# Substitutions in a minibinder against a glycine zipper 2TM domain-containing protein

The binder covers a surface of strands, loops and flanking helices on a glycine zipper 2TM domain-containing protein from Flavobacteriales. Lysines and arginines are plentiful there, set among valines and aromatic rings. All structures and binding outcomes here are computed, not measured.

Target sequence: MATKNQKLFGSIAGAAAGGAGAHYWAKNNENIDEKDVIWYTLGGALLGALTGYGVACLLGSPNDTVNYTHYNKKKRVYEGIAYEHRFDTRQTEHKASGKVFTRVVKDKPKTRSEALKLEKERILKYKPINNIQHNT

Starting binder sequence: ESIDEDDLDFYARGLRRGGRYYVYVDEDSAAAAASAASSASARRSSGGDWYYYESTSPEALRAMLELDDDA

Folding the sequences together gives this model.
């Protein structure tokens, strides 16, 4: 077994735990580019090393992202996310691209990771007609 | 046509967990949405011509989503 490696990692637990946690979170996030994973890992390690345990789990993940649902008449037709400060602009972009919707339901801000997870779950569950996972 | 009951269940569960939902309507629907929401306060979206209402009840959400879109 890798007992000596476990003892080594245990003795560096603060920075390693912070870095590893951010790394797995970023790596498991489908909407995060590979180049950005390093920044999340570095941020996690730094916070773990500098601040101890109370703040490290919050690794610079502000509640800045909302989920939203488009309805055309009474049909759920699209699930999406946007930064809250871009939400209005994003809806204008959807209209400009020719999408038809008359109601939007937005929720309260959450972390981008949480928003991405919820968006994926809702797309898989409801399969809205305008949700095709490609660059449109 | 009517709103899917699964949608109402989703919103009701979210509200019980402390969630909040905001329903955005265009300007032409704002007065009807205010009546459906049982709320006096429409709020204007800062970046556009949308109006929105906070809903804290599944019945208010249903009422706002059941509005006729084409008047």
């Amino acid at each position: 077994m890798a007992t000596k490696n476990q003892k080594l990692f245990g003795s560096i637990a603060g920075a390693a735990a912070g870095g590893a946690g951010a790394h797995y979170w970023a790596k498991n996030n489908e909407n995060i580019d590979e180049k950005d994973v390093i920044w999340y890992t570095l941020g996690g390690a730094l916070l773990g090393a500098l601040t101890g345990y109370g703040v490290a789990c919050l690794l610079g993940s502000p509640n800045d992202t909302v989920n939203y649902t488009h309805y055309n008449k009474k049909k759920r037709v699209y699930e999406g996310i946007a930064y809250e400060h871009r939400f209005d602009t994003r809806q204008t972009e959807h209209k400009a691209s020719g999408k038809v919707f008359t109601r939007v339901v937005k929720d309260k801000p959450k972390t981008r990771s949480e928003a991405l997870k919820l968006e994926k779950e809702r797309i898989l569950k409801y399969k809205p007609i305008n949700n095709i996972q490609h660059n449109t | 046509e009517s709103i899917d009951e699964d949608d109402l269940d989703f919103y009701a569960r979210g509200l019980r967990r402390g969630g909040r939902y905001y329903v955005y309507v265009d300007e032409d629907s704002a007065a009807a949405a205010a009546s459906a929401a049982s709320s006096a306060s429409a709020r204007r979206s800062s970046g556009g011509d949308w109006y929105y209402y906070e809903s804290t009840s599944p019945e208010a959400l249903r009422a706002m989503l059941e509005l006729d879109d084409d008047a």

At the start, the binder's first strand pairs with the backbone of target Val104 and Lys106, while its acidic tail meets target Lys74 and Arg103. Each round alters the template, meaning the best design so far. Residues belong to the binder unless marked as the target's.

## Round 1: S2Y, G48R, D69N

Problem: Where does this variant stand relative to the template?

Solution: Behind it in predicted binding. In the tail, Asp69 forms a salt bridge with target Arg103 and hydrogen-bonds to target Thr102, whereas neutral Asn69 makes no lasting contact. The lost charge is a plausible cause, since positions 2 and 48 hardly touch the target.

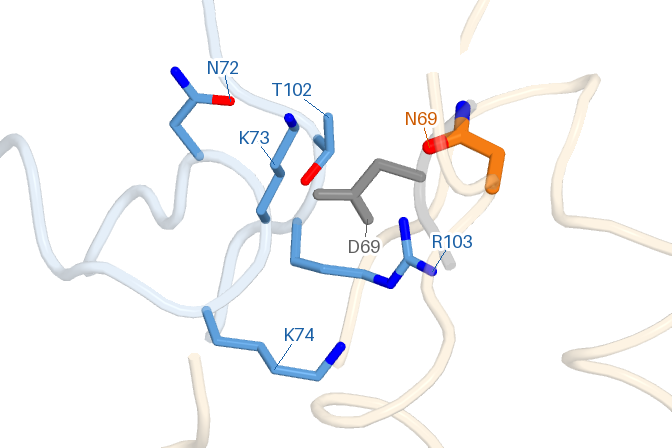
D69N near target Thr102 and Arg103, with the old side chain gray, the new one orange and target residues blue. Each close-up shows one of several predicted models, with close polar atoms joined by dashes; the description keeps to bonds found in a majority of the models.

## Round 2: M64R, L65S, D69N

Problem: My budget covers only improved binders. Does this one qualify?

Solution: It doesn't; predicted binding falls sharply, and the binder cannot be placed reliably. In the template's third helix, Leu65 rests against target Tyr71, Arg103 and Val105. Small, polar serine probably cannot fill that space, though Arg64 and Asn69 may also hurt by making the binder more positive near target Arg103.

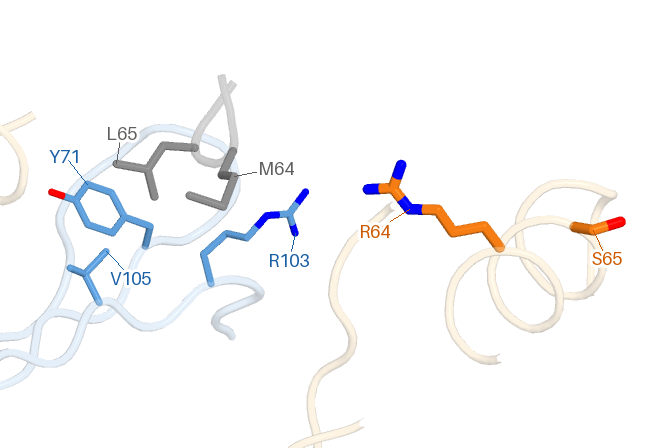
M64R and L65S beside target Tyr71, Arg103 and Val105.

## Round 3: E1W, S2L, L67Y

Problem: What would you expect these substitutions to do to binding?

Solution: Probably weaken it greatly. Tyr67 keeps leucine's backbone hydrogen bond to target Arg103 but loses its packing, and Asp68 loses its salt bridge to target Lys74. The larger ring may disturb the tail, while hydrophobic Trp1 and Leu2 find no steady partner.

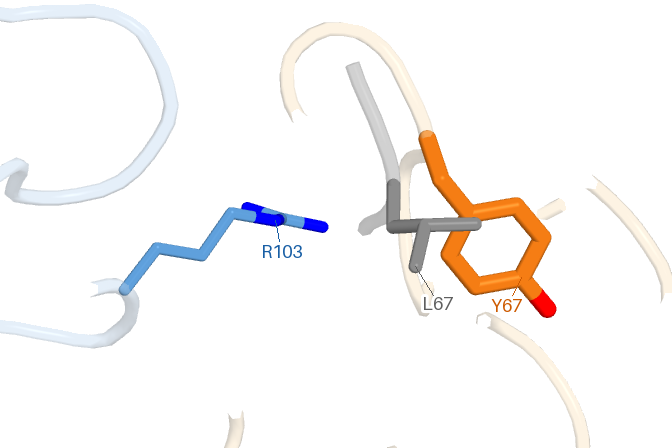
L67Y beside target Arg103.

## Round 4: E1Y, Y21F, V25F

Problem: Is this variant a gain, a loss or neutral?

Solution: A predicted loss. Both new phenylalanines in the first strand keep their predecessors' packing partners, and Tyr1 adds a backbone hydrogen bond to target Lys74. The cost may lie elsewhere, as Asp7 and Tyr22 lose some packing and Asp68 loses its salt bridge.

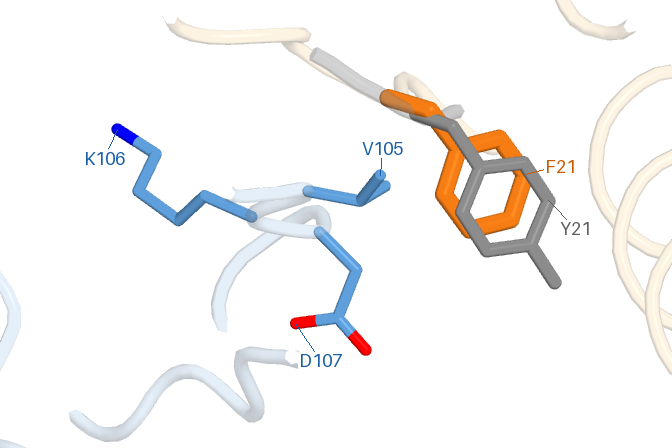
Y21F beside target Val105, Lys106 and Asp107.

## Round 5: S45H, E66W

Problem: What happens to binding if we go with this pair?

Solution: It is predicted to weaken. His45 drops serine's hydrogen bond to target Asp88. Trp66 still leans on target Lys74 but loses the backbone hydrogen bond, and neighbouring tail contacts disappear. A bulky, neutral ring may suit this lysine less than an acid does.

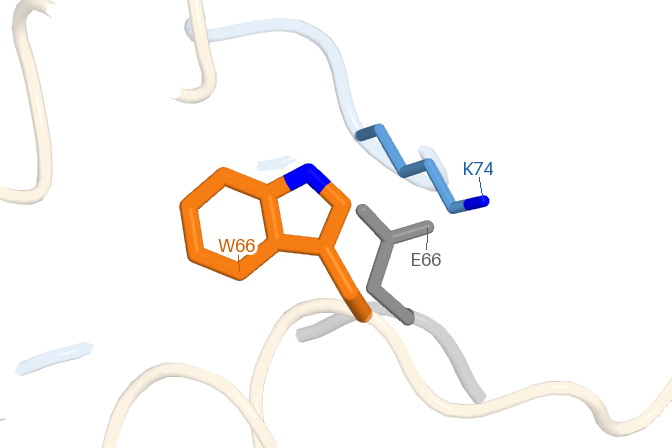
E66W beside target Lys74.

## Round 6: R20D, G47K

Problem: What is the net effect of altering the template this way?

Solution: A net loss in predicted binding. Asp20 preserves the backbone pairing with target Lys108, but Lys47 loses glycine's backbone hydrogen bond to target Asp88. A long side chain may fit this loop poorly, although Tyr22 also slips off target Asp107.

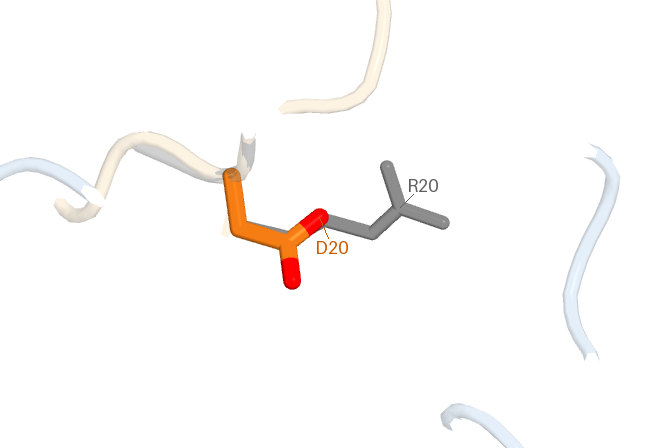
R20D, with no target residue near enough to be drawn.

## Round 7: D26Y, E66Q, D70Y

Problem: Where does this variant stand against the template?

Solution: Far behind in the prediction, with no trustworthy bound structure. In the template, Glu66 contacts target Lys74, Asp26 only grazes target Thr102, and Asp70 has no steady partner. Removing so much negative charge may reduce attraction to this basic surface.

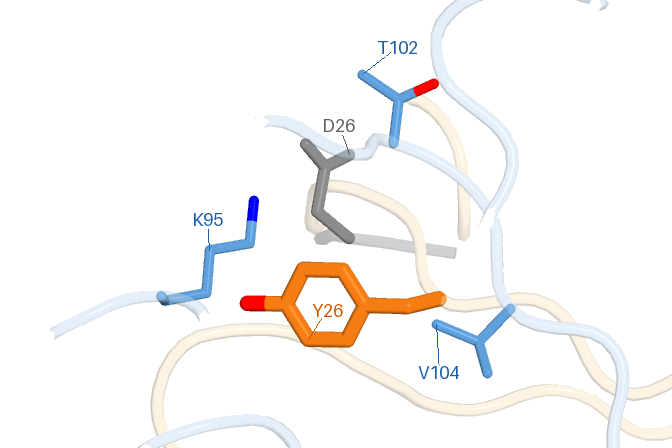
D26Y near target Lys95, Thr102 and Val104.

## Round 8: F10Q, L65F, L67F

Problem: Does this variant qualify as an improvement worth paying for?

Solution: It doesn't; predicted binding is flat, so the starting design remains the template. In the first helix, Gln10 trades packing against target Leu118 and Arg122 for hydrogen bonds to target Arg76 and Tyr126. Phe65 and Phe67 retain the leucines' packing partners, suggesting room for larger hydrophobic groups.

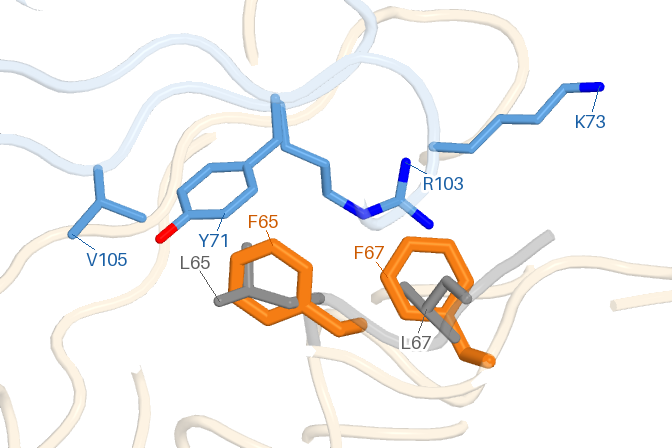
L65F and L67F near target Tyr71, Arg103 and Val105.

## Round 9: E1D, F10D, R20T

Problem: What should these substitutions do to binding, if anything?

Solution: Probably strengthen it, and all three are carried forward. Asp10 exchanges phenylalanine's packing for a salt bridge with target Lys125 and a hydrogen bond to target Tyr126. Asp1 gains a backbone hydrogen bond to target Lys74, and Thr20 rests against target Lys108 in place of backbone pairing. Better charge complementarity may contribute.

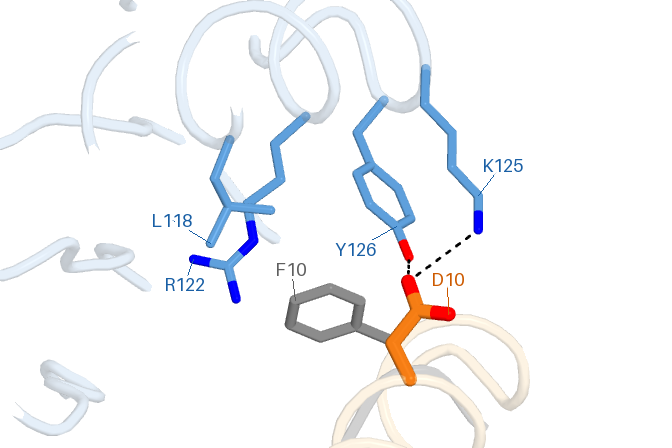
F10D near target Leu118, Arg122, Lys125 and Tyr126.

## Round 10: S29D, S46E, Y53F

Problem: Gain, loss or neutral for binding?

Solution: Neutral, as computed, so the template stays. Loop residue Asp29 gains a salt bridge to target Arg103, but Leu65 stops packing against that arginine, which may cancel the benefit. Glu46 keeps a backbone hydrogen bond to target Asp88, and position 53 remains out of steady contact.

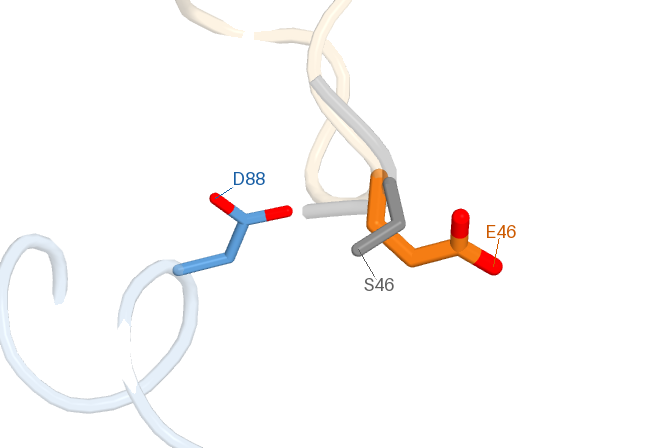
S46E beside target Asp88.

## Round 11: S46E, D68L, A71Q

Problem: What happens to binding with this set?

Solution: It gets much weaker in the model, and no dependable pose emerges. Leucine cannot reproduce Asp68's salt bridge to target Lys74. That makes D68L the leading suspect, since S46E is tolerated in round 10 and Ala71 has no lasting contact.

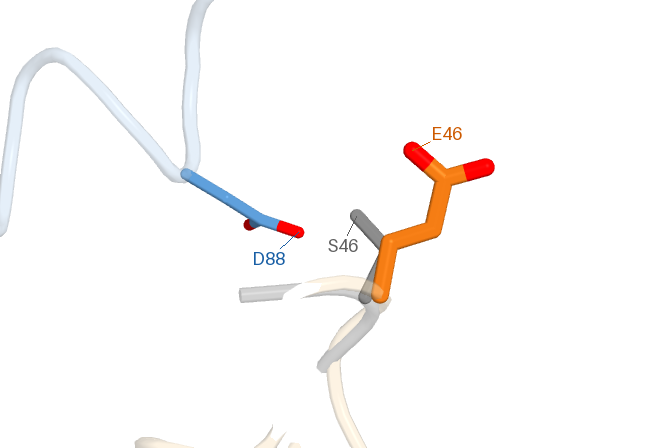
S46E near target Asp88.

## Round 12: D4Y, W50H, D69E

Problem: What is the net effect of these substitutions?

Solution: A large net loss in predicted binding, with the placement uncertain. In the template's second strand, Trp50 lies against target Lys95, Phe101, Thr102 and Val104, a patch histidine is probably too small to cover. Glu69 keeps its charge, but its extra length may misalign the bonds to target Thr102 and Arg103.

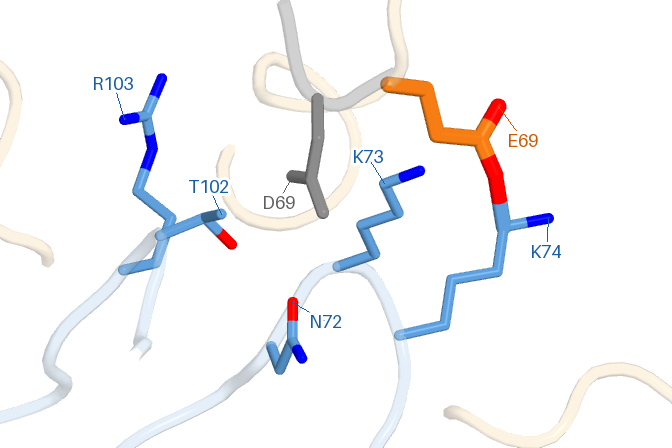
D69E near target Lys73, Thr102 and Arg103.

## Round 13: E27A, S46E, G47S

Problem: Where does this variant stand relative to the template?

Solution: Ahead in predicted binding, and it becomes the template. Position 27 has no steady contact before or after, Ser47 only brushes the target, and Glu46 keeps its backbone bond to target Asp88 while bringing like charges together. Met64 regains a backbone bond to target Arg103, but other contacts go, so the gain has no clear structural explanation.

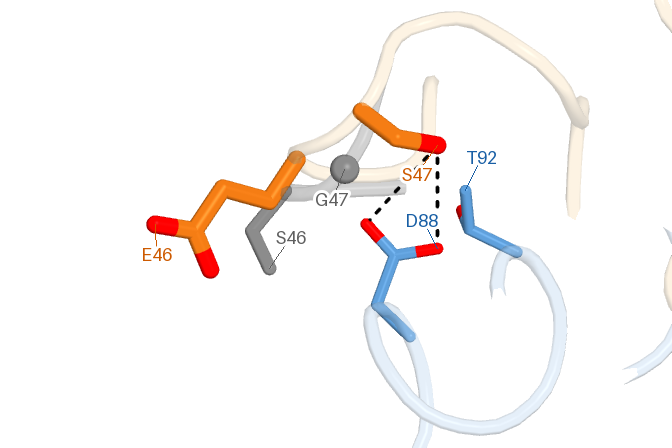
S46E and G47S near target Asp88 and Thr92.

## Round 14: Y24H, V25P, E46Q

Problem: I can fund only better binders. Does this one qualify?

Solution: It doesn't; computed binding drops steeply, leaving no credible pose. Tyr24 pairs with the backbone of target Val104 and nestles against target Phe87 and Lys106. Histidine offers less surface, and the adjacent proline, rigid and lacking an amide hydrogen, probably distorts the strand.

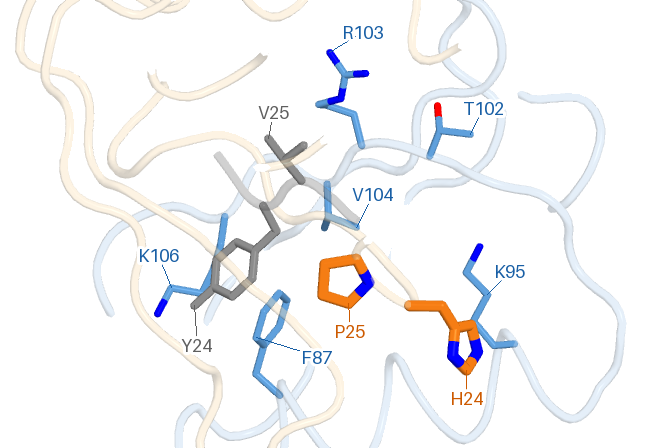
Y24H and V25P near target Phe87, Arg103, Val104 and Lys106.

## Round 15: G18E, V25A, E66D

Problem: What would you expect this set to do to binding?

Solution: Probably weaken it. Loop residue Glu18 gains a backbone hydrogen bond to target Lys108 but sits near negatively charged target Asp107. Ala25 still touches target Arg103. Asp66 keeps the salt bridge to target Lys74, yet positions 1 and 66 lose their backbone bonds to it. These costs may outweigh new salt bridges elsewhere.

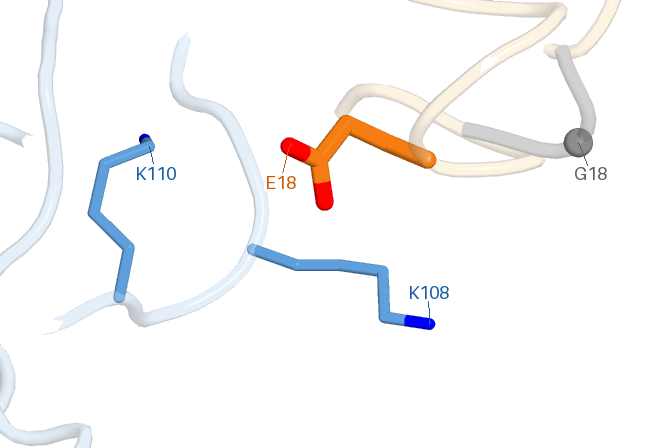
G18E near target Lys108 and Lys110.

## Round 16: D10Y, D26E

Problem: Should this pair be labelled gain, loss or neutral?

Solution: A predicted gain, and both substitutions enter the template. Asp10, by now salt-bridged to target Arg122, gives way to a tyrosine that both packs against and hydrogen-bonds to that arginine. Glu26 forms a salt bridge with target Lys95 and settles against target Thr102, plausibly through its longer reach. Either change could be responsible.

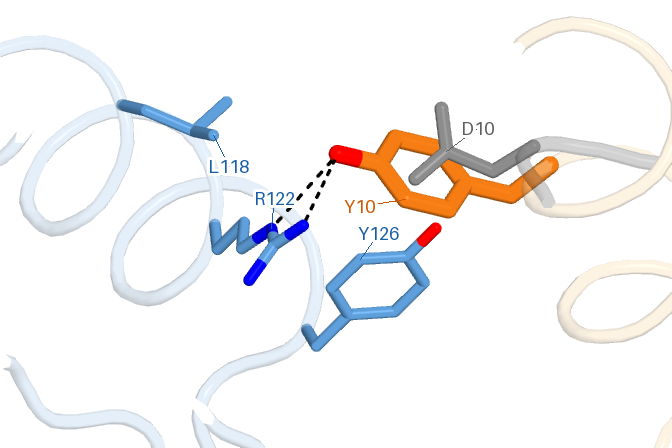
D10Y near target Leu118, Arg122 and Tyr126.

## Round 17: E59R, D68L

Problem: What happens to binding if we choose these two?

Solution: Modelled binding gets weaker. Leu68 gives up the salt bridge to target Lys74 and merely grazes target Arg103. Position 59 makes no steady contact either way, though reversing its charge may lessen the overall attraction.

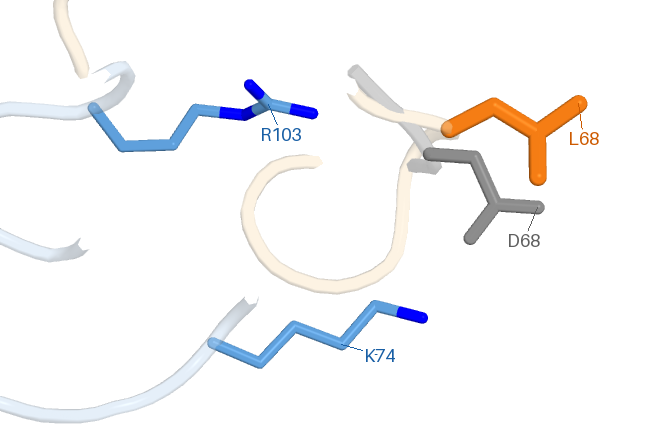
D68L near target Lys74 and Arg103.

## Round 18: I3G, Y10D, D68L

Problem: What is the net effect on binding here?

Solution: A predicted net loss. Gly3 has no side chain to replace isoleucine's packing against target Tyr71 and Lys74, Asp7 rearranges its contacts, and Leu68 again forfeits the salt bridge. Asp10 pairs with target Arg76 and Arg122, apparently without making up the difference.

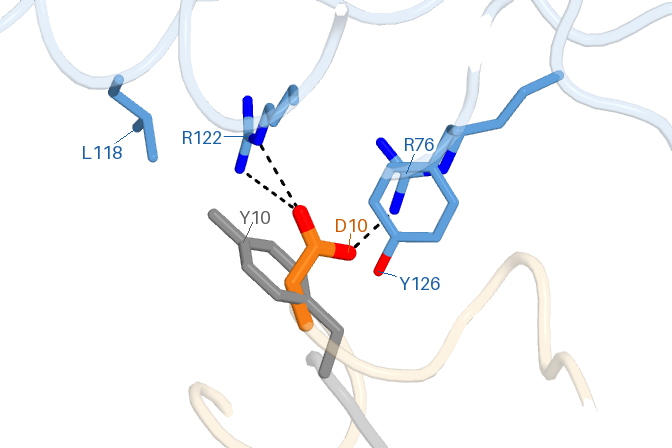
Y10D near target Arg76, Arg122 and Tyr126.

## Round 19: D1N, I3M, A31V

Problem: Where does this variant stand against the template?

Solution: Far behind in predicted binding. Asn1 engages target Arg76 instead of target Lys74, and Met3 scarcely reaches target Tyr71. Asp7 loses its hydrogen bond to that tyrosine, and Tyr10 leaves target Arg122. The binder's N-terminal segment appears to shift, at a cost that Val31's new packing against target Arg103 does not seem to offset.

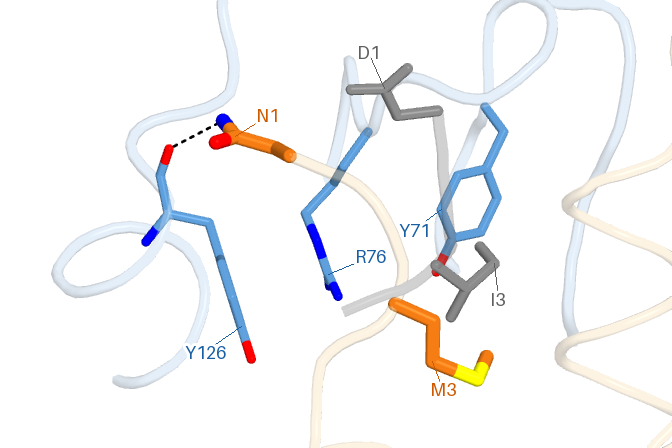
D1N and I3M near target Tyr71, Arg76 and Tyr126.

## The design with E1D, F10Y, R20T, D26E, E27A, S46E and G47S

The best design is the template from round 16, which builds on rounds 9 and 13. It is predicted to bind far better than the start, and its interface is modelled with confidence.

Final binder sequence: DSIDEDDLDYYARGLRRGGTYYVYVEADSAAAAASAASSASARRSESGDWYYYESTSPEALRAMLELDDDA

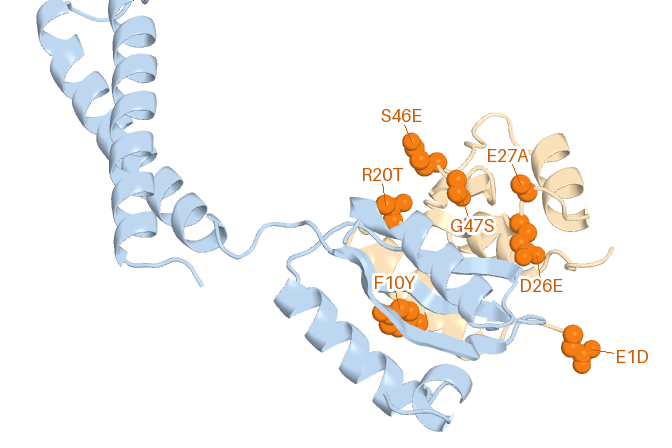
The final complex, with the target pale blue, the binder pale orange and side chains that differ from the start as orange spheres.

## What this target wants from a binder

The predictions favor an intact strand, with Tyr22 and Tyr24 paired to target Lys106 and Val104, and a large aromatic at position 50 against target Phe101. Around target Tyr71 they favor hydrophobic bulk from Ile3 and Leu65, plus hydrogen bonds from Asp7 and Tyr11. Position 10 accepts varied chemistry, with tyrosine against target Arg122 in the best design.

They also favor acids facing basic residues: Glu26 at target Lys95, Glu66 and Asp68 at target Lys74, and Asp69 at target Arg103. Because the substitutions come in groups, each preference is an inference. Taken together, the predictions argue against removing those acids, putting proline in the paired strand, or shrinking the side chains at positions 3, 24, 50 and 65.